User: A loop tyrosine, next to a lysine, marks this site on a bacterial DUF4143 domain-containing protein.

Target: MRSENHPVQEMLMRRGFEVLLSNPAQYLLFPPGLDSAFEDELYLMLRKYSFRIFAREVIKRRKSFRAEDLLKYSTLEWVEKYLSFLFGLGVIEKTEEGAYRLKSEAVFSFGDTLEWFVARVFEREFASPALWGVRLSGVSSGGDYDVVAAVEGRLVYVEVKSSPPKNIEEQDIAAFLSRVYALKPSLAIFLEDTRLRMKDKIIPIFESMLQGRDIKRVQGETFSVGERIFVTNSAPGLTANLSLCVKEHLAPVDFWD

Starting minibinder: MKIKTKNGIVEYNQKEKFKEYLQYRKDWGGDDDKDDIISSFKEWIFVIFDLEDGVEVEIDENF

Predicted structure:
Amino acid sequence: MRSENHPVQEMLMRRGFEVLLSNPAQYLLFPPGLDSAFEDELYLMLRKYSFRIFAREVIKRRKSFRAEDLLKYSTLEWVEKYLSFLFGLGVIEKTEEGAYRLKSEAVFSFGDTLEWFVARVFEREFASPALWGVRLSGVSSGGDYDVVAAVEGRLVYVEVKSSPPKNIEEQDIAAFLSRVYALKPSLAIFLEDTRLRMKDKIIPIFESMLQGRDIKRVQGETFSVGERIFVTNSAPGLTANLSLCVKEHLAPVDFWD
Amino acid sequence: MKIKTKNGIVEYNQKEKFKEYLQYRKDWGGDDDKDDIISSFKEWIFVIFDLEDGVEVEIDENF
Repeated sequence: MRSENHPVQEMLMRRGFEVLLSNPAQYLLFPPGLDSAFEDELYLMLRKYSFRIFAREVIKRRKSFRAEDLLKYSTLEWVEKYLSFLFGLGVIEKTEEGAYRLKSEAVFSFGDTLEWFVARVFEREFASPALWGVRLSGVSSGGDYDVVAAVEGRLVYVEVKSSPPKNIEEQDIAAFLSRVYALKPSLAIFLEDTRLRMKDKIIPIFESMLQGRDIKRVQGETFSVGERIFVTNSAPGLTANLSLCVKEHLAPVDFWD
Repeated sequence: MKIKTKNGIVEYNQKEKFKEYLQYRKDWGGDDDKDDIISSFKEWIFVIFDLEDGVEVEIDENF
């Protein structure tokens, strides 16, 4: 009886890359082994920017917090709903002072959870297999690839940034481009999980590094270079922007013009 | 600032919420050479409070 590898792993192997690690569960905000009903509900919550930014505030205060500590980007009504949800998932626990803490001692950022979510977007919305937190051998740049997916036989790489745009520096974008060059995916996406304008900082950095290449606005806060590299954010929606990138890459433009 | 839902009107301190919005922009690195900060604030309220389509948000644009 033959054993089957993950489709993305097989695609990478045919290109000379070996998957050393993938899908790390220890850094996810939620415990492993959620039943499908809870995972479905979590997926729907993670589609909301308000929940994702709330989750970052919980992680920031991971050792101890109260509902009133979380009003910076939310209302008490929503904070209480989100805390009830996280408590029911086993993400947080109550302490002696009527406060909460994060149950995991390994979660210091939202990054891995956002990578997981993006992989789920590919699986659920694009019917496409994906891996997150991928460490490869055989890649000249070395390194970790946030999300790698297979869309209609095409290798897709997504860099997922959960930190504020002000923390994205030239070296972050240079590293992204280096990973694109080393992996040579059919489609690469730089996704910054923000609602702030990409032209304020991130696009100018890409422009300075890609001198001589035309960077065009596709729609809203989504930009492309040759319909192979896309730079996008979460406005109007993270899932919608990923869909736009995939559709633009796959569509034969000018065929019926 | 008033949020008019199908279940009633909820009122928030607009100056306080606007200060929170400006802090969000500062924390996240927004560049404020835009002319229409009030429209951006309205959008942020809609997004961060997870408001459904059709909900009305009233703000005093002379704050």

How do they meet?

Expert: Every structure and outcome here is computed, not measured. The binder's first helix brings Tyr24 and Asp27 to that tyrosine, the target's Tyr73, and sets Trp28 against the target's Pro164 and Pro165. Its second helix and nearby loops reach the target's Lys48, Trp78, Arg195 and Arg197. Each step is compared with the template, the best design so far.

User: What does F49K do?

Expert: Predicted binding is about the same, and the template stays. Phe49, in the binder's second helix, rests on the target's Thr75 and hydrogen-bonds through its backbone to Trp78. Lysine keeps no steady contact, so the ring seems dispensable.

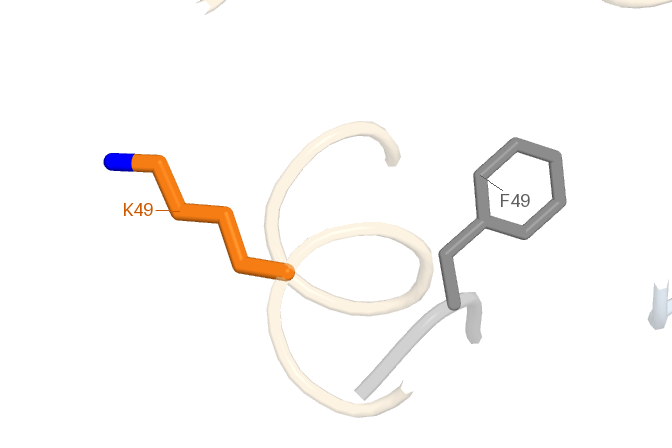
F49K, with the old binder laid onto the new pose, the old side chain gray and the new one orange; target residues, blue elsewhere, are too distant to be drawn. These views use one predicted model apiece and draw its polar contacts as dashes; only those that persist from model to model count as bonds in the text.

User: And D31T?

Expert: It outperforms the start by a wide margin in silico and becomes the template. The binder's loop residue Asp31 makes a backbone hydrogen bond to the target's Asp200, but also puts negative charge beside negative charge. Neutral threonine still touches Asp200, probably relieving that repulsion. The binder's Asp36 also gains a salt bridge to the target's Arg197, and its Arg25 settles against Leu196.

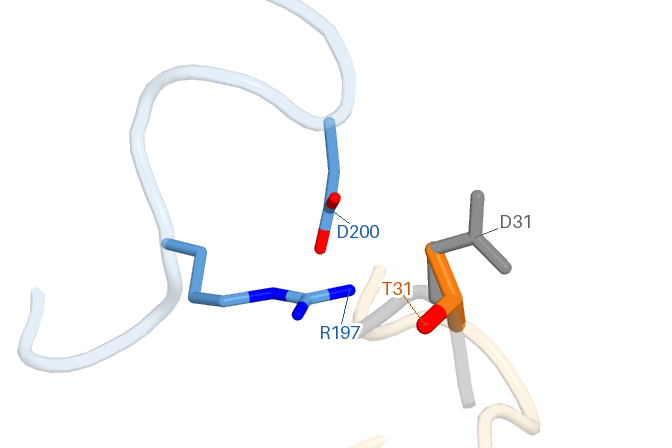
D31T beside the target's Arg197 and Asp200.

User: How about R25I?

Expert: It is predicted to bind far worse and is dropped. Arg25, in the binder's first helix, lies against the target's Leu196, which isoleucine hardly reaches. The shorter, branched side chain may fit poorly despite being hydrophobic.

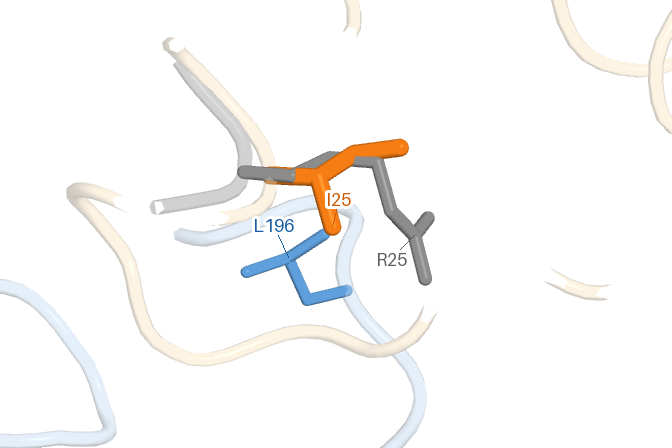
R25I beside the target's Leu196.

User: What happens with D33Q?

Expert: The modelled interaction gets much weaker, so Asp33 stays. This binder loop residue forms a salt bridge with the target's Arg197, while neutral glutamine finds no lasting partner. An acid apparently helps when it faces arginine, unlike the one facing aspartate at position 31.

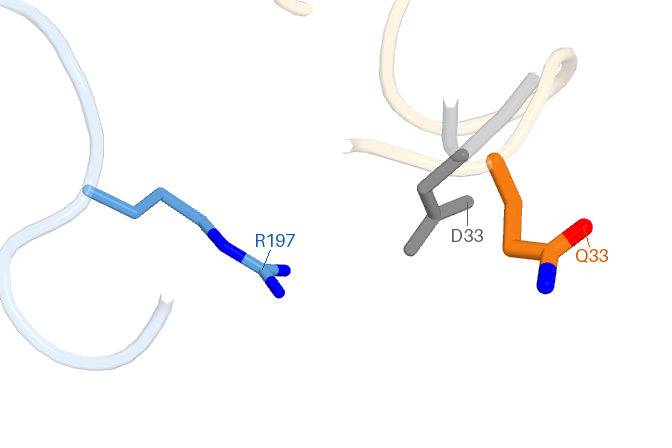
D33Q near the target's Arg197.

User: And F49Y?

Expert: The calculation has no real preference, and phenylalanine stays. In this template it touches the target's Ser74 and Thr75, with its backbone bonded to Trp78. Tyrosine lies against Thr75 and Trp78, seemingly an even trade.

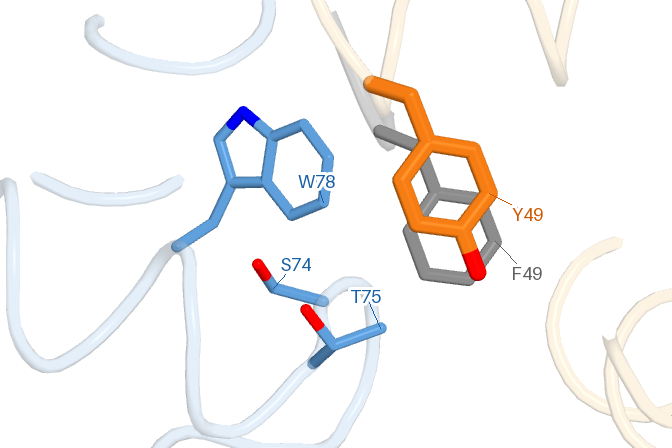
F49Y with the target's Ser74, Thr75 and Trp78.

User: What about G29S?

Expert: It is strongly disfavored by the calculation and is not kept. In the loop after the binder's first helix, both residues only graze the target's Lys166 and Leu196, so direct contacts explain little. Elsewhere, the binder's Arg25, Trp28 and Trp44 lose contact with the target's Leu196, Thr194 and Tyr73, respectively. Glycine may allow a turn that seats the helices.

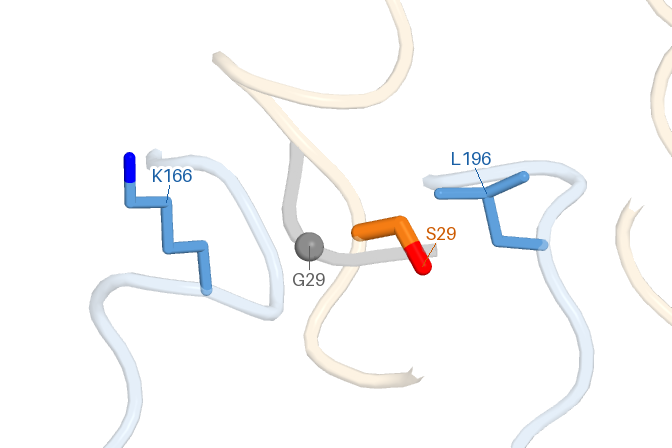
G29S near the target's Lys166 and Leu196.

User: How does W28V fare?

Expert: It underperforms in silico, so Trp28 remains. The binder's large ring spans the target's Ile53, Arg56, Pro164, Pro165 and Thr194. Valine keeps the backbone hydrogen bond to the target's Lys166 but lies against only Pro164 and Leu196, probably leaving the space underfilled.

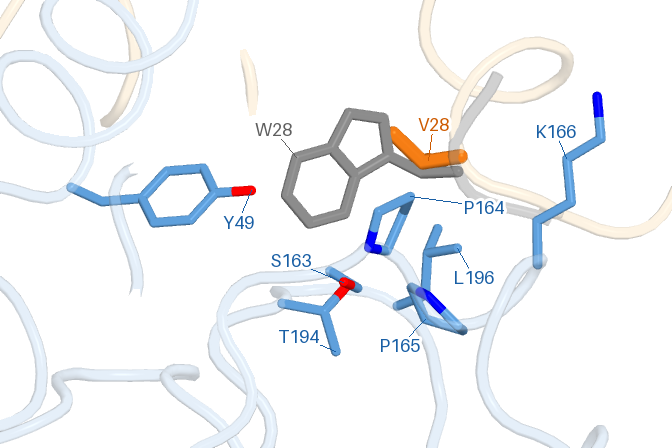
W28V among target residues including Pro164, Pro165, Lys166, Thr194 and Leu196.

User: And G29Y?

Expert: This mutation is predicted to diminish binding greatly, and glycine stays. Where Gly29 skims the target's Lys166 and Leu196, tyrosine yields no reliable pose from which to read contacts. With serine also disfavored, the position plausibly needs glycine's flexibility or small size.

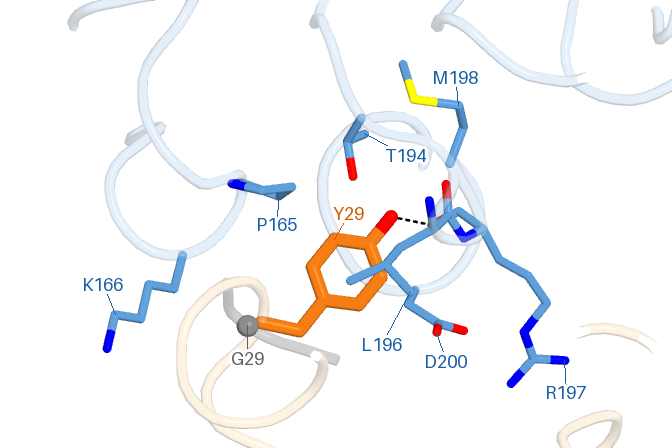
G29Y with target residues including Lys166, Leu196, Arg197 and Asp200.

User: What does R25K do?

Expert: It is predicted to bind much worse and is set aside. Arginine leans on the target's Leu196, but the lysine variant cannot be placed with confidence. Since lysine keeps the charge and isoleucine offers hydrophobic surface, arginine's particular reach and shape may be what matters.

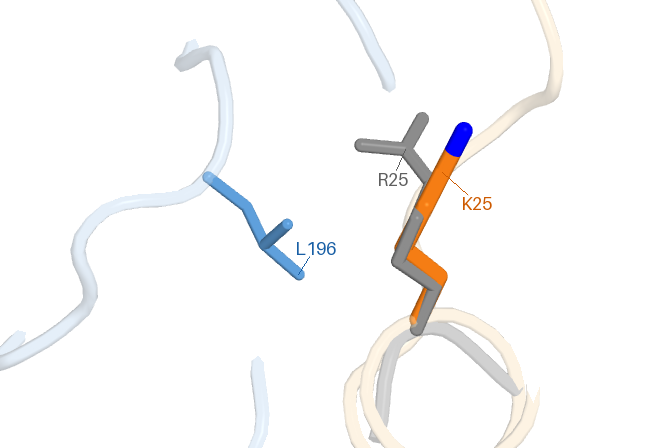
R25K with the target's Leu196.

User: How about D50E?

Expert: The modelled interaction gets stronger, and this becomes the template. In the loop after the binder's second helix, Asp50 touches the target's Trp78 and forms a salt bridge with Lys48. Glutamate keeps both and adds packing and a hydrogen bond with the target's Ser50, presumably because it is a carbon longer.

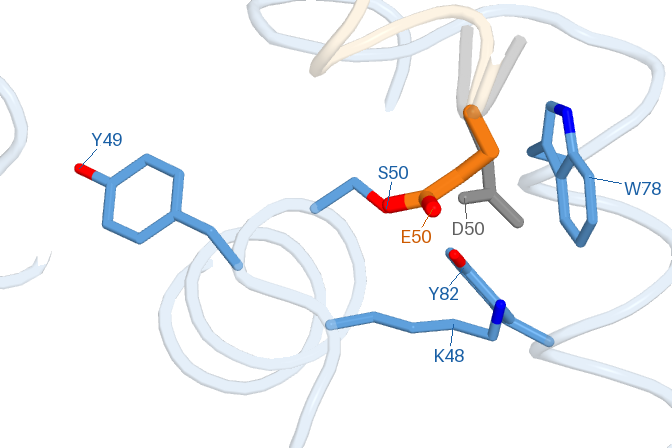
D50E with target residues including Lys48, Ser50 and Trp78.

User: And F49W?

Expert: It is disfavored by the calculation, so Phe49 stays. Tryptophan keeps the contacts with the target's Thr75 and Trp78 and adds Ser74, but the binder's Tyr24 loses its contact with Ile53 and its hydrogen bond to Thr194. As lysine and tyrosine are tolerated, the bulkier ring may be nudging the rest of the interface.

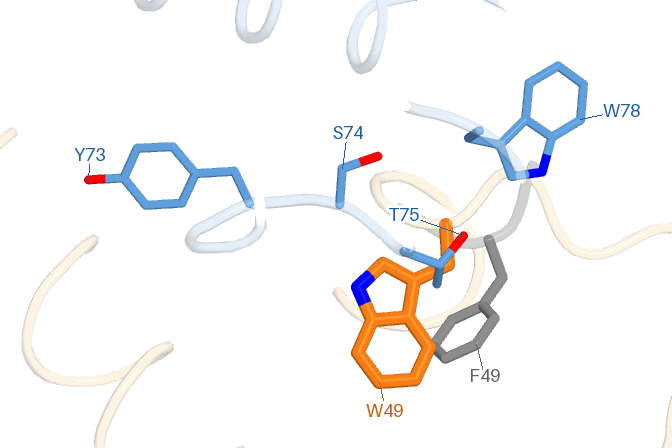
F49W with the target's Tyr73, Ser74, Thr75 and Trp78.

User: What happens with E20M?

Expert: It is predicted to boost binding and joins the template. Glu20, in the binder's first helix, only brushes the target's Leu71 and Lys72, whereas methionine lies against Tyr73. A flexible nonpolar chain likely suits that ring better than a carboxylate does. The binder's Gln23 also meets the target's Lys72, and its Ile48 gains a backbone hydrogen bond to Thr75, though its Asp27 loses one to Lys166.

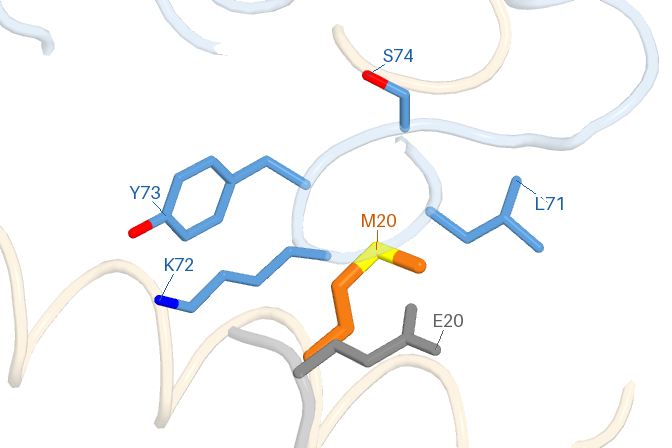
E20M beside the target's Leu71, Lys72, Tyr73 and Ser74.

User: What about Y24K?

Expert: It underperforms badly in silico and is dropped. The binder's Tyr24 nestles among the target's Tyr49, Tyr73 and Leu196, hydrogen-bonding to Tyr49, Thr194 and the backbone of Arg195. With lysine the binder takes a different pose, and the new residue bonds to the backbone of the target's Leu71. A charged chain probably cannot replace a ring in this largely nonpolar spot.

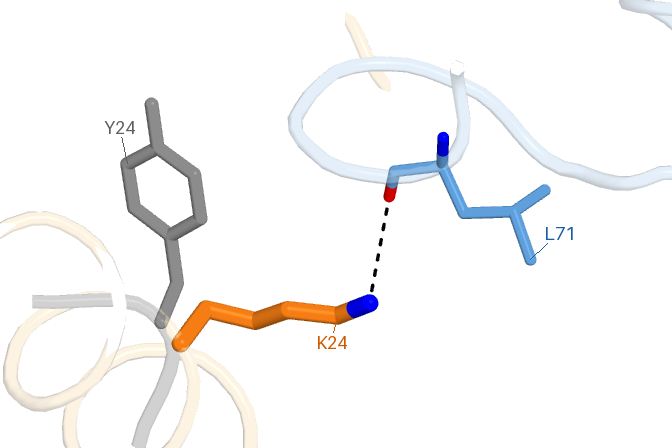
Y24K with the target's Leu71, the old binder laid onto the new pose.

User: And E43D?

Expert: The modelled interaction holds about level, leaving the template unchanged. Glu43, in the binder's second helix, scarcely meets the target's Arg195 in this template, while aspartate forms a salt bridge with it. The contacts don't explain why that brings no gain.

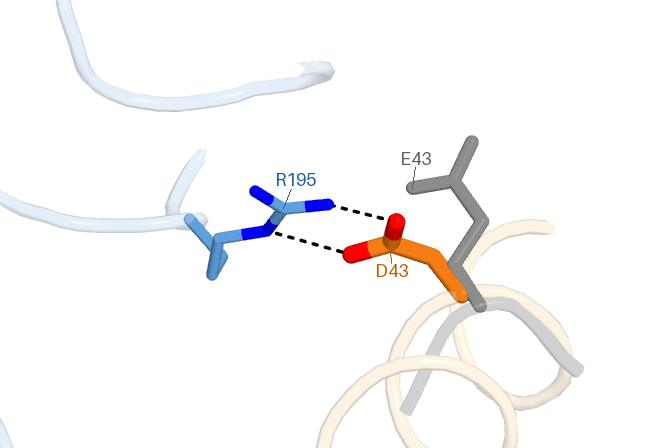
E43D beside the target's Arg195.

User: How does V47I fare?

Expert: It is predicted to bind about equally well, and valine stays. Val47, in the binder's second helix, touches the target's Ser50, and isoleucine reaches Tyr49 and Arg195 as well. There seems to be room for the extra carbon but little reward.

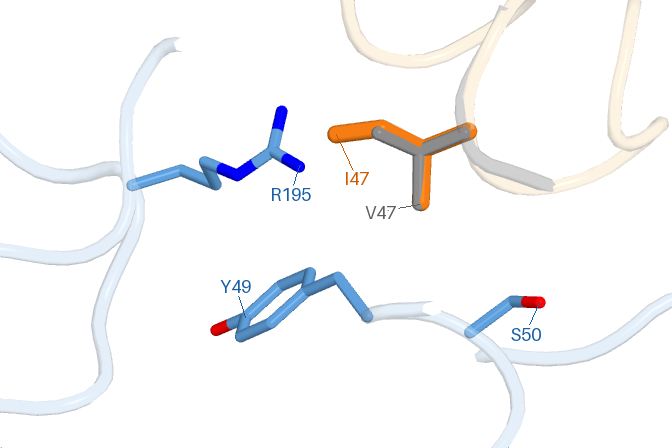
V47I with the target's Tyr49, Ser50 and Arg195.

User: What does Y24F do?

Expert: It roughly ties with the template in silico, so tyrosine remains. Phenylalanine gives up tyrosine's hydrogen bonds and its contact with the target's Leu196, but still lies against Tyr49 and Tyr73 and adds Ile53. Set beside Y24K, this suggests that the ring matters more than the hydroxyl.

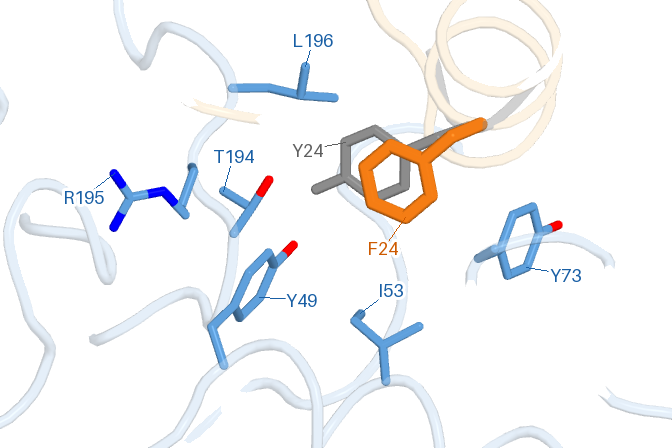
Y24F among the target's Tyr49, Ile53, Tyr73, Thr194, Arg195 and Leu196.

User: Which design ranks highest overall?

Expert: The one carrying E20M+D31T+D50E. It is predicted to bind far better than the start, with a confidently modelled interface.

Final design: MKIKTKNGIVEYNQKEKFKMYLQYRKDWGGTDDKDDIISSFKEWIFVIFELEDGVEVEIDENF

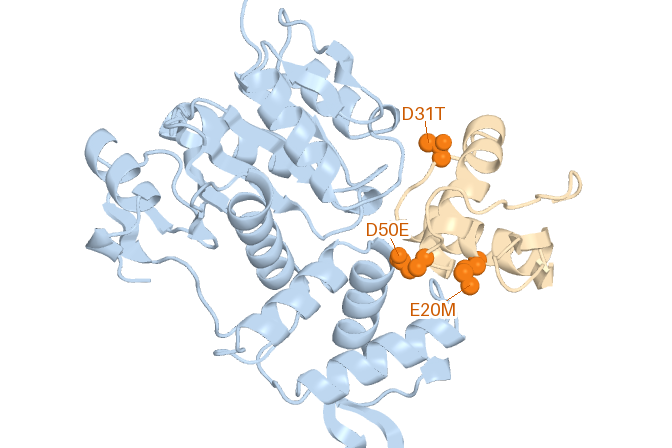
The final complex, with the target pale blue, the binder pale orange and the side chains of E20M+D31T+D50E as orange spheres.

User: So what does this target want from a binder?

Expert: The predictions favor an aromatic core on the binder's first helix: tyrosine or phenylalanine at 24, against the target's Tyr49 and Tyr73, and tryptophan at 28, against Pro164 and Pro165. Around that core they favor methionine at 20 for the target's Tyr73, arginine at 25 for its Leu196, and glycine at 29 to begin the loop.

In the binder's loops, the favored charge follows the neighbor on the target: aspartate at 33 for Arg197, glutamate at 50 for Lys48 and Ser50, and neutral threonine at 31 beside Asp200. Binder positions 43 and 47 tolerate the conservative mutations tried, and 49 accepts lysine or tyrosine.

The calculations argue against aspartate at 31, losing the acid at 33, lysine at 24, replacing Arg25 or Gly29, shrinking Trp28, and tryptophan at 49. Added contacts alone do not reliably improve predicted binding.